# Fitting an antibody to an acidic patch of an alpha/beta hydrolase-like protein

How does an antibody grip a surface where carboxylates crowd beside a few greasy side chains? Burying an acid costs water contacts that hydrogen bonds or opposite charges must repay. That is the problem at this site on a bacterial KANL3/Tex30 alpha/beta hydrolase-like domain-containing protein.

Target: MTSLAAAAEPLPRVRGIVFFGFPLHRPGTPGTDRAEHLSDVTIPMLFLQGTRDKLADLNLLQPICSKLKATLHIIDGGDHSFNVRKSADKTMDDAYDEMAEVVARWAKG

Starting antibody Fv: VH: QVQLQESGAEVMKPGASVKISCKATGYTSTSRAMEWVKQRPGHGLEWIGEIRLNDGETYYNEKFKGKATFTADTSSNTAYMQLSSLTSEDSAVYYCARLYYDTYYWGQGTTLTVSS VL: DIELTQSPATLSVTPGDSVSLSCRASQSVDVNLHWYQQKSHESPRLLIKYASMLDSGIPSRFSGSGSGTDFTLSINSVETEDFGMYFCQQNDEHPYTFGGGTKLEIK

Here is the predicted structure of the unmutated complex.
């Protein structure tokens, strides 16, 4: 996991880490153990997280991101693979474009 | 910066029709829905429905079918809501709103007064 | 339609008090629940998105929690500018719906 490597030793020339669906816990077993070492990461972090992602309870992830001063961006209707329901207001291509624009904007600023 | 600008206040007679506009600026995607919301004192906020600007696909709350009609002009990034056969029950503030990325943005509201 | 029930209808408090507002959904909306403040003659102001995420520029005395059917908005140490109406909104399933509101007023 990229975050564990960054916590153990600083990665030269890496300016930030982007998580596409951080796997905070297993489905149905909420927990925060997988995030324990993130406090040792000293470079900026961006979390892209779907509202239907069963591997990350947002009520657990949001406080973690706040304490870490990490950026959290929600993909409405997205599951862990960022698939969206056909009835959603956005398509898969819209979700992909949104994530690309968010990463680009975050990396510049 | 995302901004939604609505057309100005309207005073109308019963039985007339009115068209309210909502112009979106500050973003590049037209695939997002523009939502419409009615607010009257004592009745709270009521979701009227939505229109997707890129293809014109609509969804209407059943309560407003036959009352509201949505259209859009994708070249100007402007959504329209027409209210027909106006009655005093249509007197309200009407908002447009849009979920852009993970944030809701709201217009300033258009006050409609229907009086004889 | 998903009904959102807010309670209490009115909270009368003194500045400096801490309060909690409830929003209950008639079926699960996962985390697709948003909180707004509205002052007289103004459009709704987004406070909390996706149940618990504070919107940009909103003071940290505001917080949200919950998922599924039971949601709470908390205001730690109410300030005079916080008086007004508070609404919850779900955007999980059409038609999207709003709660009836809670009025926060000065005692």
């Amino acid at each position: 996991m990229t975050s564990l490597a960054a916590a153990a030793e600083p990665l030269p020339r890496v300016r930030g880490i982007v998580f596409f669906g951080f796997p905070l816990h297993r489905p149905g077993t909420p927990g925060t153990d997988r995030a324990e070492h993130l406090s040792d990461v000293t470079i900026p972090m961006l979390f892209l997280q779907g509202t239907r992602d069963k591997l990350a309870d947002l009520n657990l992830l949001q406080p973690i991101c706040s304490k870490l001063k990490a950026t959290l961006h929600i993909i409405d209707g997205g599951d862990h693979s960022f698939n969206v329901r056909k009835s959603a207001d956005k398509t898969m291509d819209d979700a992909y474009d949104e994530m690309a624009e968010v990463v680009a904007r975050w990396a510049k600023g | 910066q995302v901004q939604l600008q609505e057309s100005g206040a309207e005073v109308m007679k019963p039985g007339a029709s009115v068209k309210i506009s909502c112009k979106a600026t500050g973003y590049t995607s037209t695939s997002r829905a523009m939502e419409w919301v009615k607010q009257r004192p004592g009745h709270g906020l009521e979701w009227i429905g939505e229109i997707r600007l890129n293809d014109g696909e609509t969804y209407y709350n059943e309560k407003f079918k036959g009352k509201a009609t949505f259209t859009a002009d994708t070249s100007s990034n402007t959504a329209y809501m027409q209210l027909s056969s106006l009655t005093s029950e249509d007197s309200a503030v009407y908002y447009c709103a849009r979920l852009y990325y993970d944030t809701y943005y709201w217009g300033q509201g258009t006050t409609l007064t229907v009086s004889s | 339609d998903i009904e959102l029930t807010q309670s209490p209808a009115t909270l009368s408090v003194t500045p400096g008090d801490s309060v909690s507002l409830s929003c209950r959904a008639s079926q699960s909306v996962d985390v697709n629940l948003h909180w707004y403040q509205q002052k007289s003659h103004e459009s709704p102001r987004l406070l909390i998105k996706y149940a618990s995420m504070l919107d940009s520029g909103i003071p940290s005395r505001f917080s949200g929690s919950g998922s599924g059917t039971d949601f709470t908005l908390s205001i730690n140490s109410v300030e005079t500018e916080d008086f007004g109406m508070y609404f919850c909104q779900q955007n999980d399933e059409h038609p999207y719906t709003f709660g009836g509101g809670t009025k926060l007023e000065i005692k």

All structures and binding outcomes here come from computation, not experiment. H: and L: mark the antibody's heavy and light chains, each numbered sequentially; residues without a prefix are the target's. Each variant is compared with the parent, the best design so far, and only mutations that improve on it are carried forward.

## The loops around Asp76 and His73

What does H:S31G/H:L99F/L:Y50K/L:Y96F do? H:Ser31 hydrogen-bonds to Asp94 and L:Tyr96 to Asp89. H:Leu99 rests on Asp76, while L:Tyr50 bonds to that acid and lies against Thr51 and Ile74.

Prediction: The set is very harmful, leaving no reliable binding pose. Removing three hydroxyls that bond to acids may be the cause.

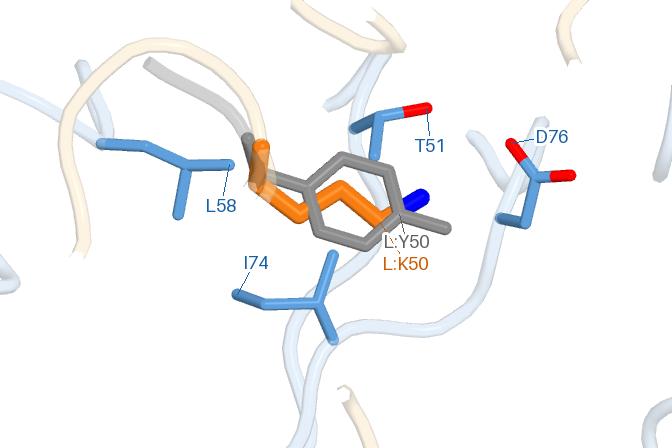
L:Y50K near Thr51, Ile74 and Asp76, with the old side chain gray, the new one orange and target residues blue. These views use one predicted model apiece and draw its polar contacts as dashes; some don't hold up in repeat predictions, and the text doesn't count them.

How about H:R32W/H:R52N/H:D102S/L:V31Y? H:Arg32 pairs with Glu98, H:Arg52 grazes Ala88 and Asp89, H:Asp102 bonds to His73 and the Ile74 backbone, and L:Val31 contacts Thr51 and Leu58.

Prediction: These mutations do great harm, and the model cannot place the antibody with confidence. Losing two arginines plausibly matters on an acidic surface.

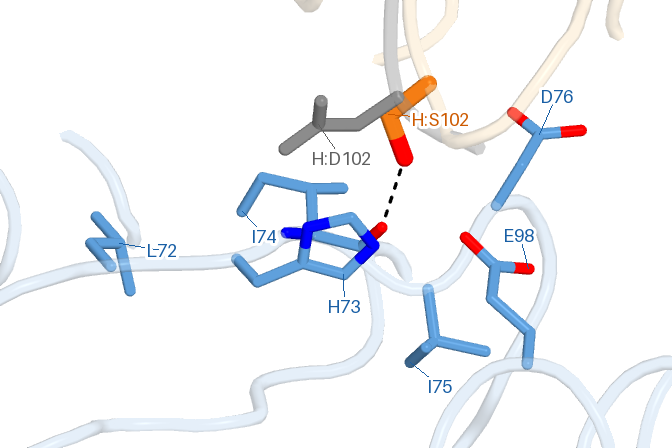
H:D102S beside His73 and Ile74.

And H:Y100F/H:Y101I/L:V31K/L:Y50M? Besides L:Val31 and L:Tyr50, this replaces H:Tyr100, which brushes Glu101, and H:Tyr101, which bonds to Glu101 and spreads over His73, Glu98, Val102 and Arg105.

Prediction: Again very harmful, with no dependable pose. Isoleucine and methionine probably cannot replace tyrosine's broad ring and hydroxyl.

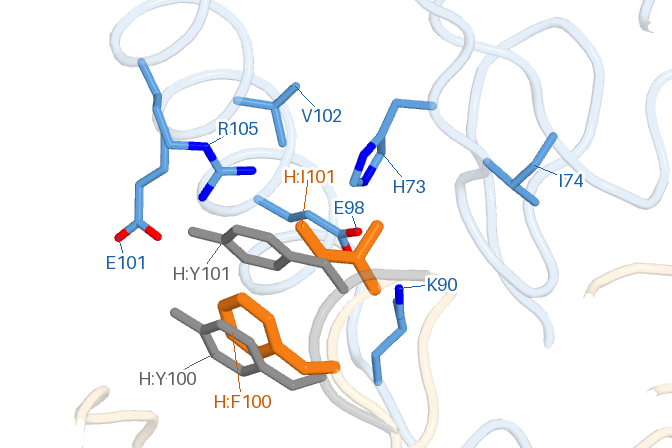
H:Y101I/H:Y100F overlaid on the parent's pose, near His73, Glu98 and Glu101.

What if the rings stay, as in H:S31H/H:Y100F/L:Y50F/L:S52G? H:Ser31 and L:Tyr50 bond to Asp94 and Asp76; H:Tyr100 makes little contact, and L:Ser52 skims Leu58, Asn59 and Gln62.

Prediction: Harmful, though less severely, and the pose remains uncertain. The L:Tyr50 hydroxyl may matter, but it is not tested alone.

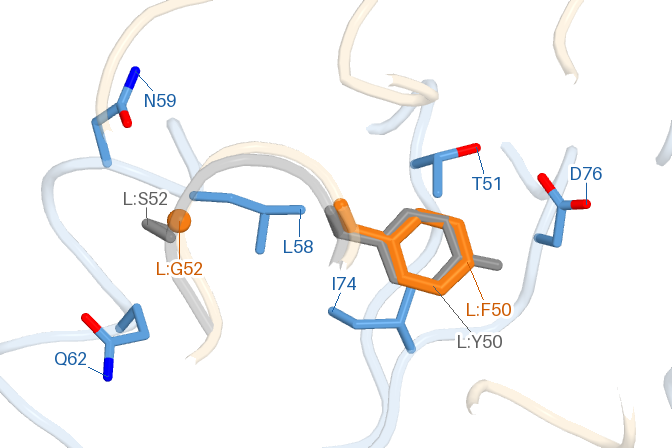
L:Y50F/L:S52G near Gln62, Ile74 and Asp76.

Where does H:T28I/H:L99I/L:N32L/L:Y96R lead? H:Thr28 sits at the edge of Glu101, H:Leu99 and L:Asn32 meet Asp76, the latter by a hydrogen bond, and L:Tyr96 bonds to Asp89.

Prediction: The harm is large, and no convincing complex forms. More hydrocarbon beside carboxylates is one possible cost.

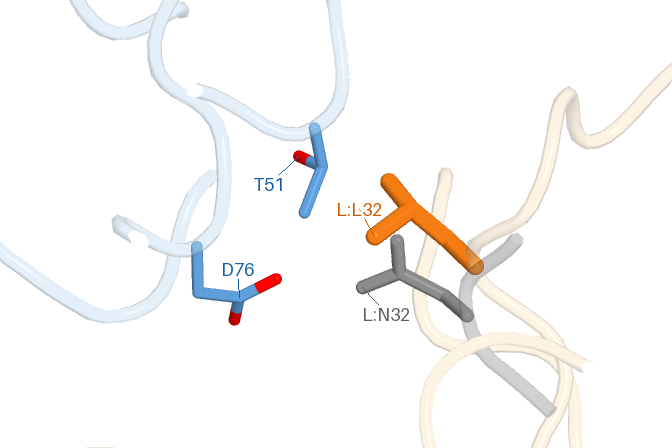
L:N32L beside Thr51 and Asp76.

What follows from H:E50N/H:Y101L/H:D102F/L:Y50F? H:Glu50 lies near the like-charged Asp89, while the other three bond to Glu101, His73 and Asp76, respectively.

Prediction: This proves very harmful, with no trustworthy pose. Any relief of repulsion seems outweighed by the lost polar groups.

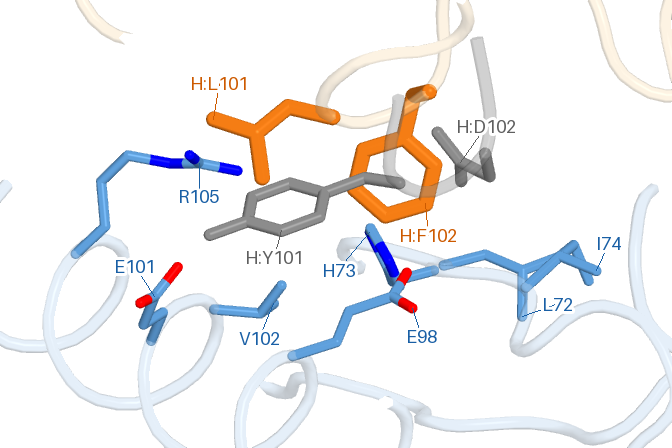
H:Y101L/H:D102F overlaid on the parent's pose, near His73, Ile74 and Glu101.

How does H:S31N/H:Y101R/H:D102I fare? H:Ser31 holds Asp94, and the two CDR-H3 residues share His73 while reaching Glu101 and Ile74.

Prediction: A strongly harmful set, again without a settled pose. Nearby glutamates might suit arginine, but Arg105 could repel it, and isoleucine cannot supply aspartate's hydrogen bonds.

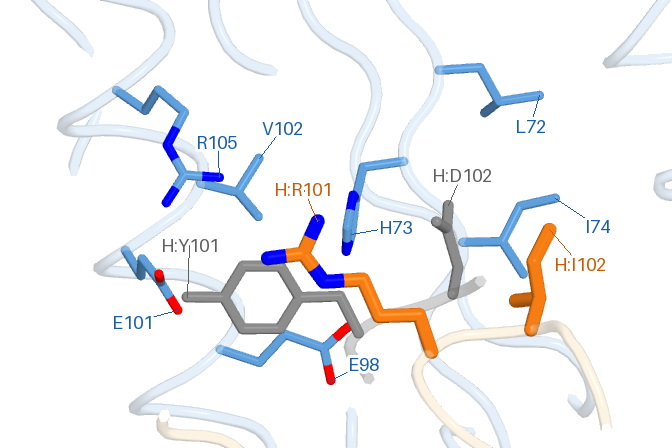
H:Y101R/H:D102I near His73, Glu98, Glu101 and Arg105.

## The Lys86–Thr91 loop and its surroundings

What comes of H:N54R/L:A51V/L:N91H? Neither H:Asn54 nor L:Ala51 has a steady target contact, and L:Asn91 only grazes Asp76.

Prediction: The trio is helpful and becomes the parent. H:Arg54 bonds to the Asp89 backbone and lies against Thr91, and H:Ala33 now meets Asp89, although L:Asn32 loses its bond to Asp76. L:Val51 and L:His91 make only faint contact, so arginine's reach is a likely, though unisolated, explanation.

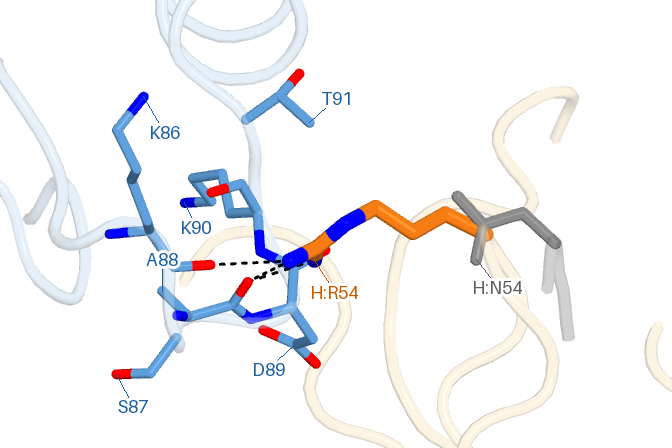
H:N54R beside the Lys86–Thr91 loop, with the old binder overlaid on the new pose.

What about H:R52N/H:L99D/L:S52G? H:Arg52 now rests on Asp89, H:Leu99 on Asp76, and L:Ser52 skims Asn59 and Gln62.

Prediction: Very harmful; no pose is credible. Placing H:Asp99 against Asp76 probably sets acid against acid.

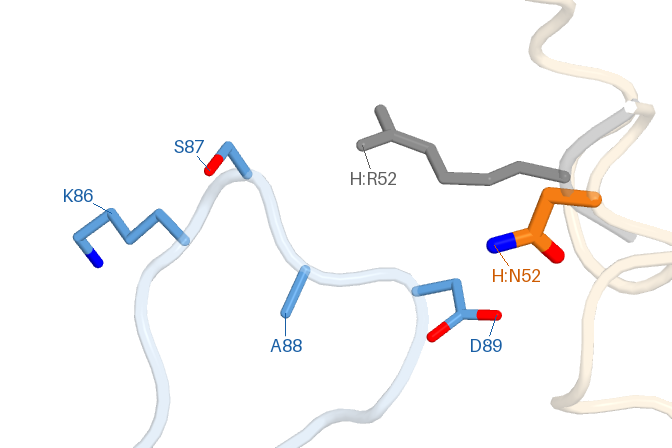
H:R52N overlaid on the parent's pose, near Ala88 and Asp89.

Is H:R52H/L:Y50V any different? The old residues contact Asp89 and the Thr51, Ile74 and Asp76 patch, respectively.

Prediction: It too does major harm and leaves the pose undetermined. Valine lacks tyrosine's reach and hydroxyl, though either mutation could be responsible.

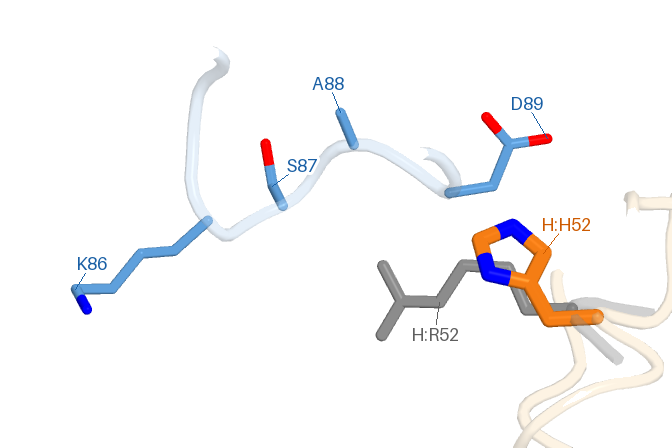
H:R52H overlaid on the parent's pose, near Ser87 and Asp89.

What happens with H:R52D/L:S52Y? This changes the arginine on Asp89 and the serine skimming Asn59 and Gln62.

Prediction: The pair is harmless but no improvement, so the parent stays. H:Asp52 makes no steady contact and H:Arg54 leaves Thr91, while L:Tyr52 covers Leu58, Asn59 and Gln62, and H:Arg32 bonds to the Asp89 backbone. Gains may offset losses, and H:Arg52 appears replaceable here.

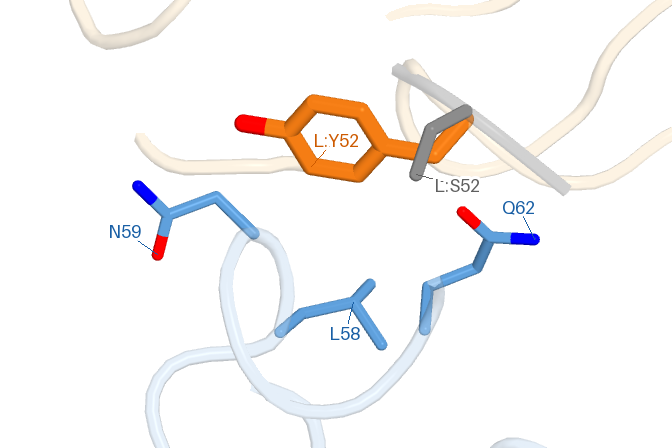
L:S52Y beside Leu58, Asn59 and Gln62.

## The Asp94 and Gln62 helices and nearby strands

How does H:S31K/H:Y101T/H:D102H perform? The old side chains bond to Asp94, Glu101 and the Ile74 backbone, and the last two press on His73.

Prediction: The variant is very harmful, with no clear pose. Threonine is probably too short to span the tyrosine's patch.

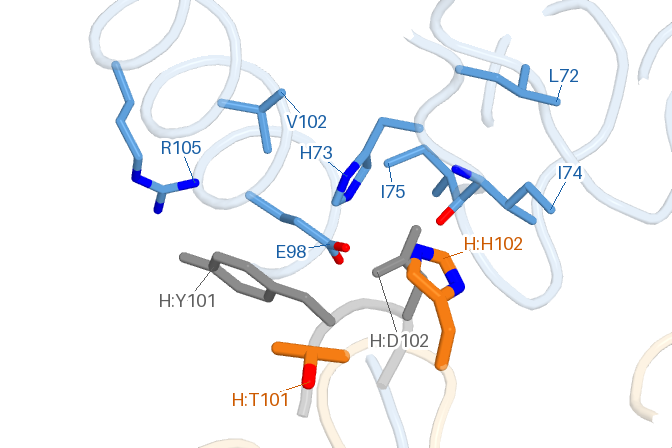
H:Y101T/H:D102H near His73, Ile74 and Glu98.

What does L:L33F/L:S52M bring? L:Leu33 has no steady target contact, and L:Ser52 just reaches Asn59 and Gln62.

Prediction: These mutations are helpful and join the parent. L:Met52 settles against Asn59, Gln62 and Pro63, and H:Arg54 gains a bond to Thr91. Flexible methionine plausibly fills space that serine leaves empty, although L:Phe33, still away from the target, could contribute indirectly.

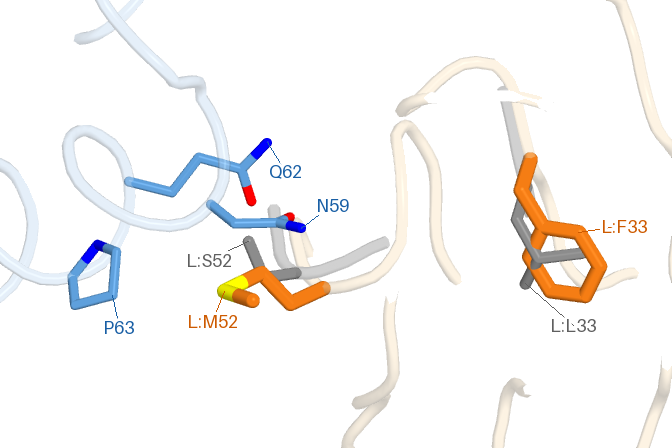
L:S52M/L:L33F, with Asn59, Gln62 and Pro63.

Does H:S31T/L:D92E matter? H:Ser31 touches and bonds to Asp94; L:Asp92 has no lasting target contact.

Prediction: Harmless, with no real gain, so it is not kept. H:Thr31 retains the bond, presumably through its hydroxyl, and L:Glu92 remains clear of the target.

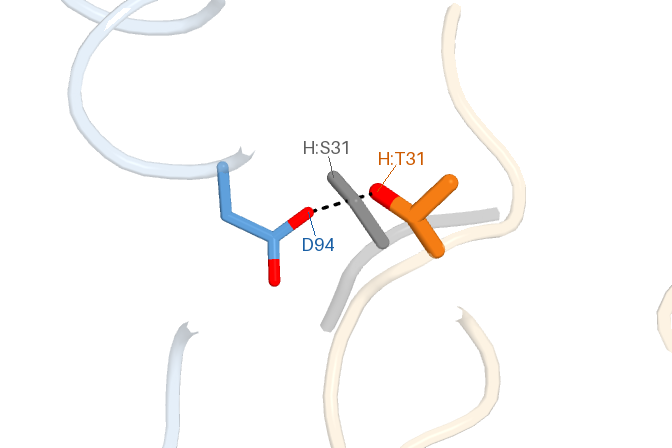
H:S31T beside Asp94.

And H:S31K/H:Y101D/H:D102W? H:Ser31 holds Asp94, H:Tyr101 covers the patch from His73 to Arg105, and H:Asp102 bonds to the Ile74 backbone.

Prediction: The combination is very harmful. H:Asp101 pairs with Arg105 and H:Trp102 covers Leu72 through Ile74, both bonding to His73. But H:Asp101 also approaches Glu98, H:Arg32 loses its salt bridge there, and H:Lys31 only brushes Asp89 and Asp94. Repulsion and lost ring packing may outweigh the new contacts.

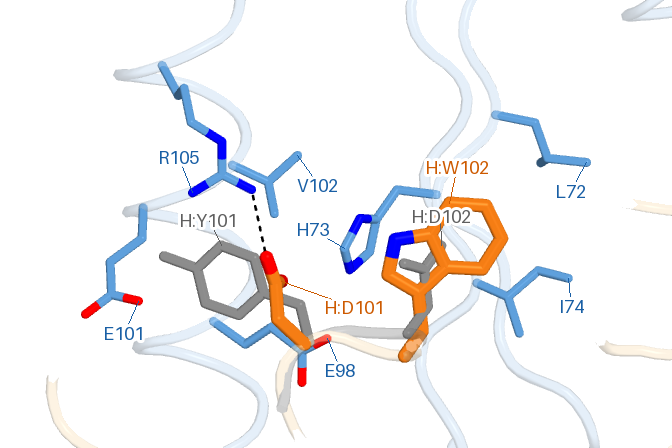
H:Y101D/H:D102W near His73, Ile74, Glu98 and Arg105.

What of H:S31T/L:N32Y/L:M53Q/L:D92E? Alongside the pair just tested, it replaces L:Asn32, now grazing Thr51 and Asp76, and L:Met53, which lies on Leu72 and Ile74.

Prediction: This set is helpful, and all four mutations enter the parent. L:Tyr32 packs against and bonds to Thr51; L:Gln53 bonds to Gln62 while still touching Leu72. H:Thr31 lacks the Asp94 bond, and H:Arg32 shifts its salt bridge from Glu98 to Asp89. Since H:S31T/L:D92E alone changes little, the other two probably supply the benefit by combining packing with hydrogen bonds.

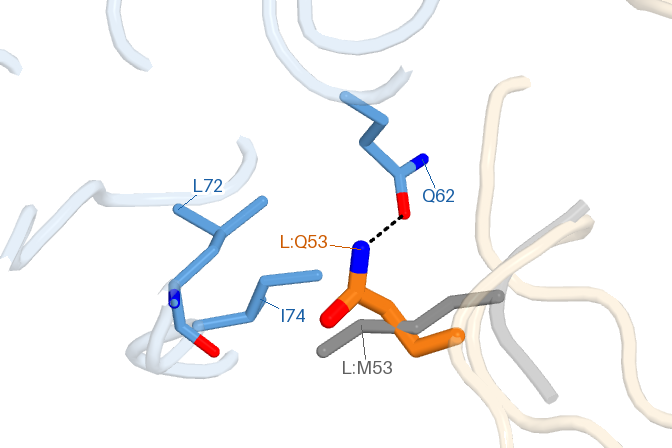
L:M53Q near Gln62, Leu72 and Ile74.

## The rim at Glu101 and Thr51

What is the effect of H:T28N/L:D30G? H:Thr28 now bonds to Glu101, and L:Asp30 lightly touches Thr51.

Prediction: The pair is harmful. Neither new residue keeps a steady contact; the lost bond, or a loop loosened by glycine, could explain it.

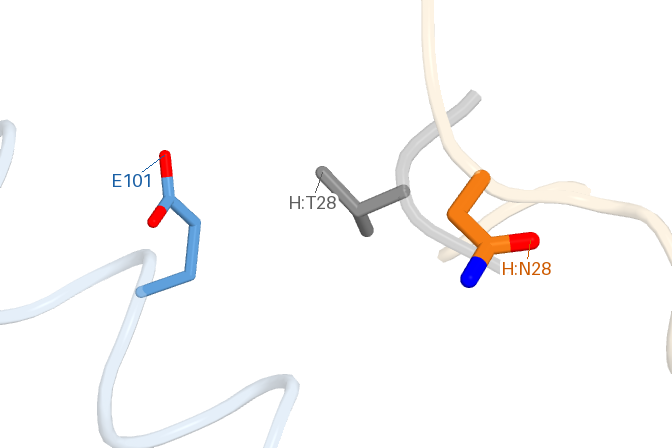
H:T28N near Glu101.

How does H:T31V/H:Y59M/L:V31F turn out? H:Thr31 grazes Asp89, H:Tyr59 grazes Ser87, and L:Val31 sits against Thr51 and Leu58.

Prediction: The harm is large. H:Val31 makes only faint contact and H:Met59 nothing steady. L:Phe31 extends to Asn59, which L:Asp30 now bonds to, but L:Tyr32 loses its Thr51 bond, L:Tyr50 its packing on Asp76 and H:Arg54 its packing on Thr91. The larger ring may push its neighbors out of position.

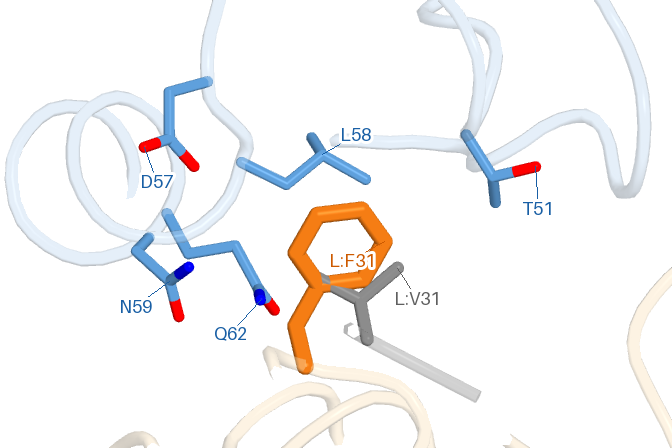
L:V31F near Thr51, Leu58 and Asn59.

## The whole interface

The best design carries H:S31T/H:N54R/L:N32Y/L:L33F/L:A51V/L:S52M/L:M53Q/L:N91H/L:D92E. It is predicted to be far better than the start, with a confidently modelled interface.

Final antibody: VH: QVQLQESGAEVMKPGASVKISCKATGYTSTTRAMEWVKQRPGHGLEWIGEIRLRDGETYYNEKFKGKATFTADTSSNTAYMQLSSLTSEDSAVYYCARLYYDTYYWGQGTTLTVSS VL: DIELTQSPATLSVTPGDSVSLSCRASQSVDVYFHWYQQKSHESPRLLIKYVMQLDSGIPSRFSGSGSGTDFTLSINSVETEDFGMYFCQQHEEHPYTFGGGTKLEIK

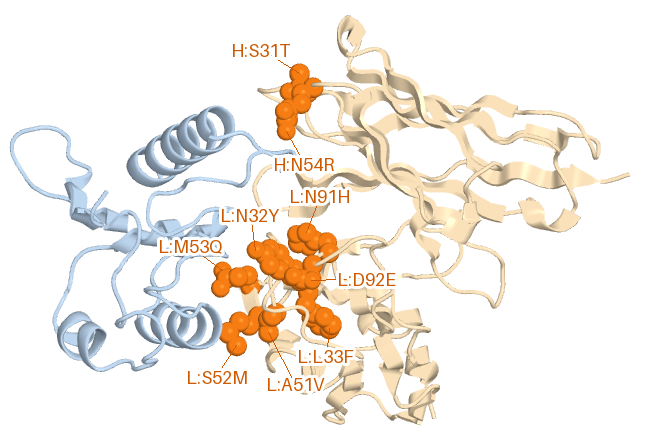
The final complex, target pale blue and binder pale orange, with side chains that differ from the start as orange spheres.

The predictions favor a core of L:Tyr50 on Asp76, H:Tyr101 on Glu98 and Glu101, and H:Asp102 on His73. Every variant replacing one of these fares worse, though always alongside other mutations. L:His91 and H:Thr28 add hydrogen bonds to Asp76 and Glu101.

Around that core, they favor arginines at H:32 and H:54 for the Asp89 loop, a long hydrophobic side chain at L:52 for Gln62 and Pro63, and residues that both pack and hydrogen-bond at L:32 and L:53, facing Thr51 and Gln62. They argue against placing acids beside Asp76 or Glu98, stripping polar groups from the core, and enlarging L:Val31.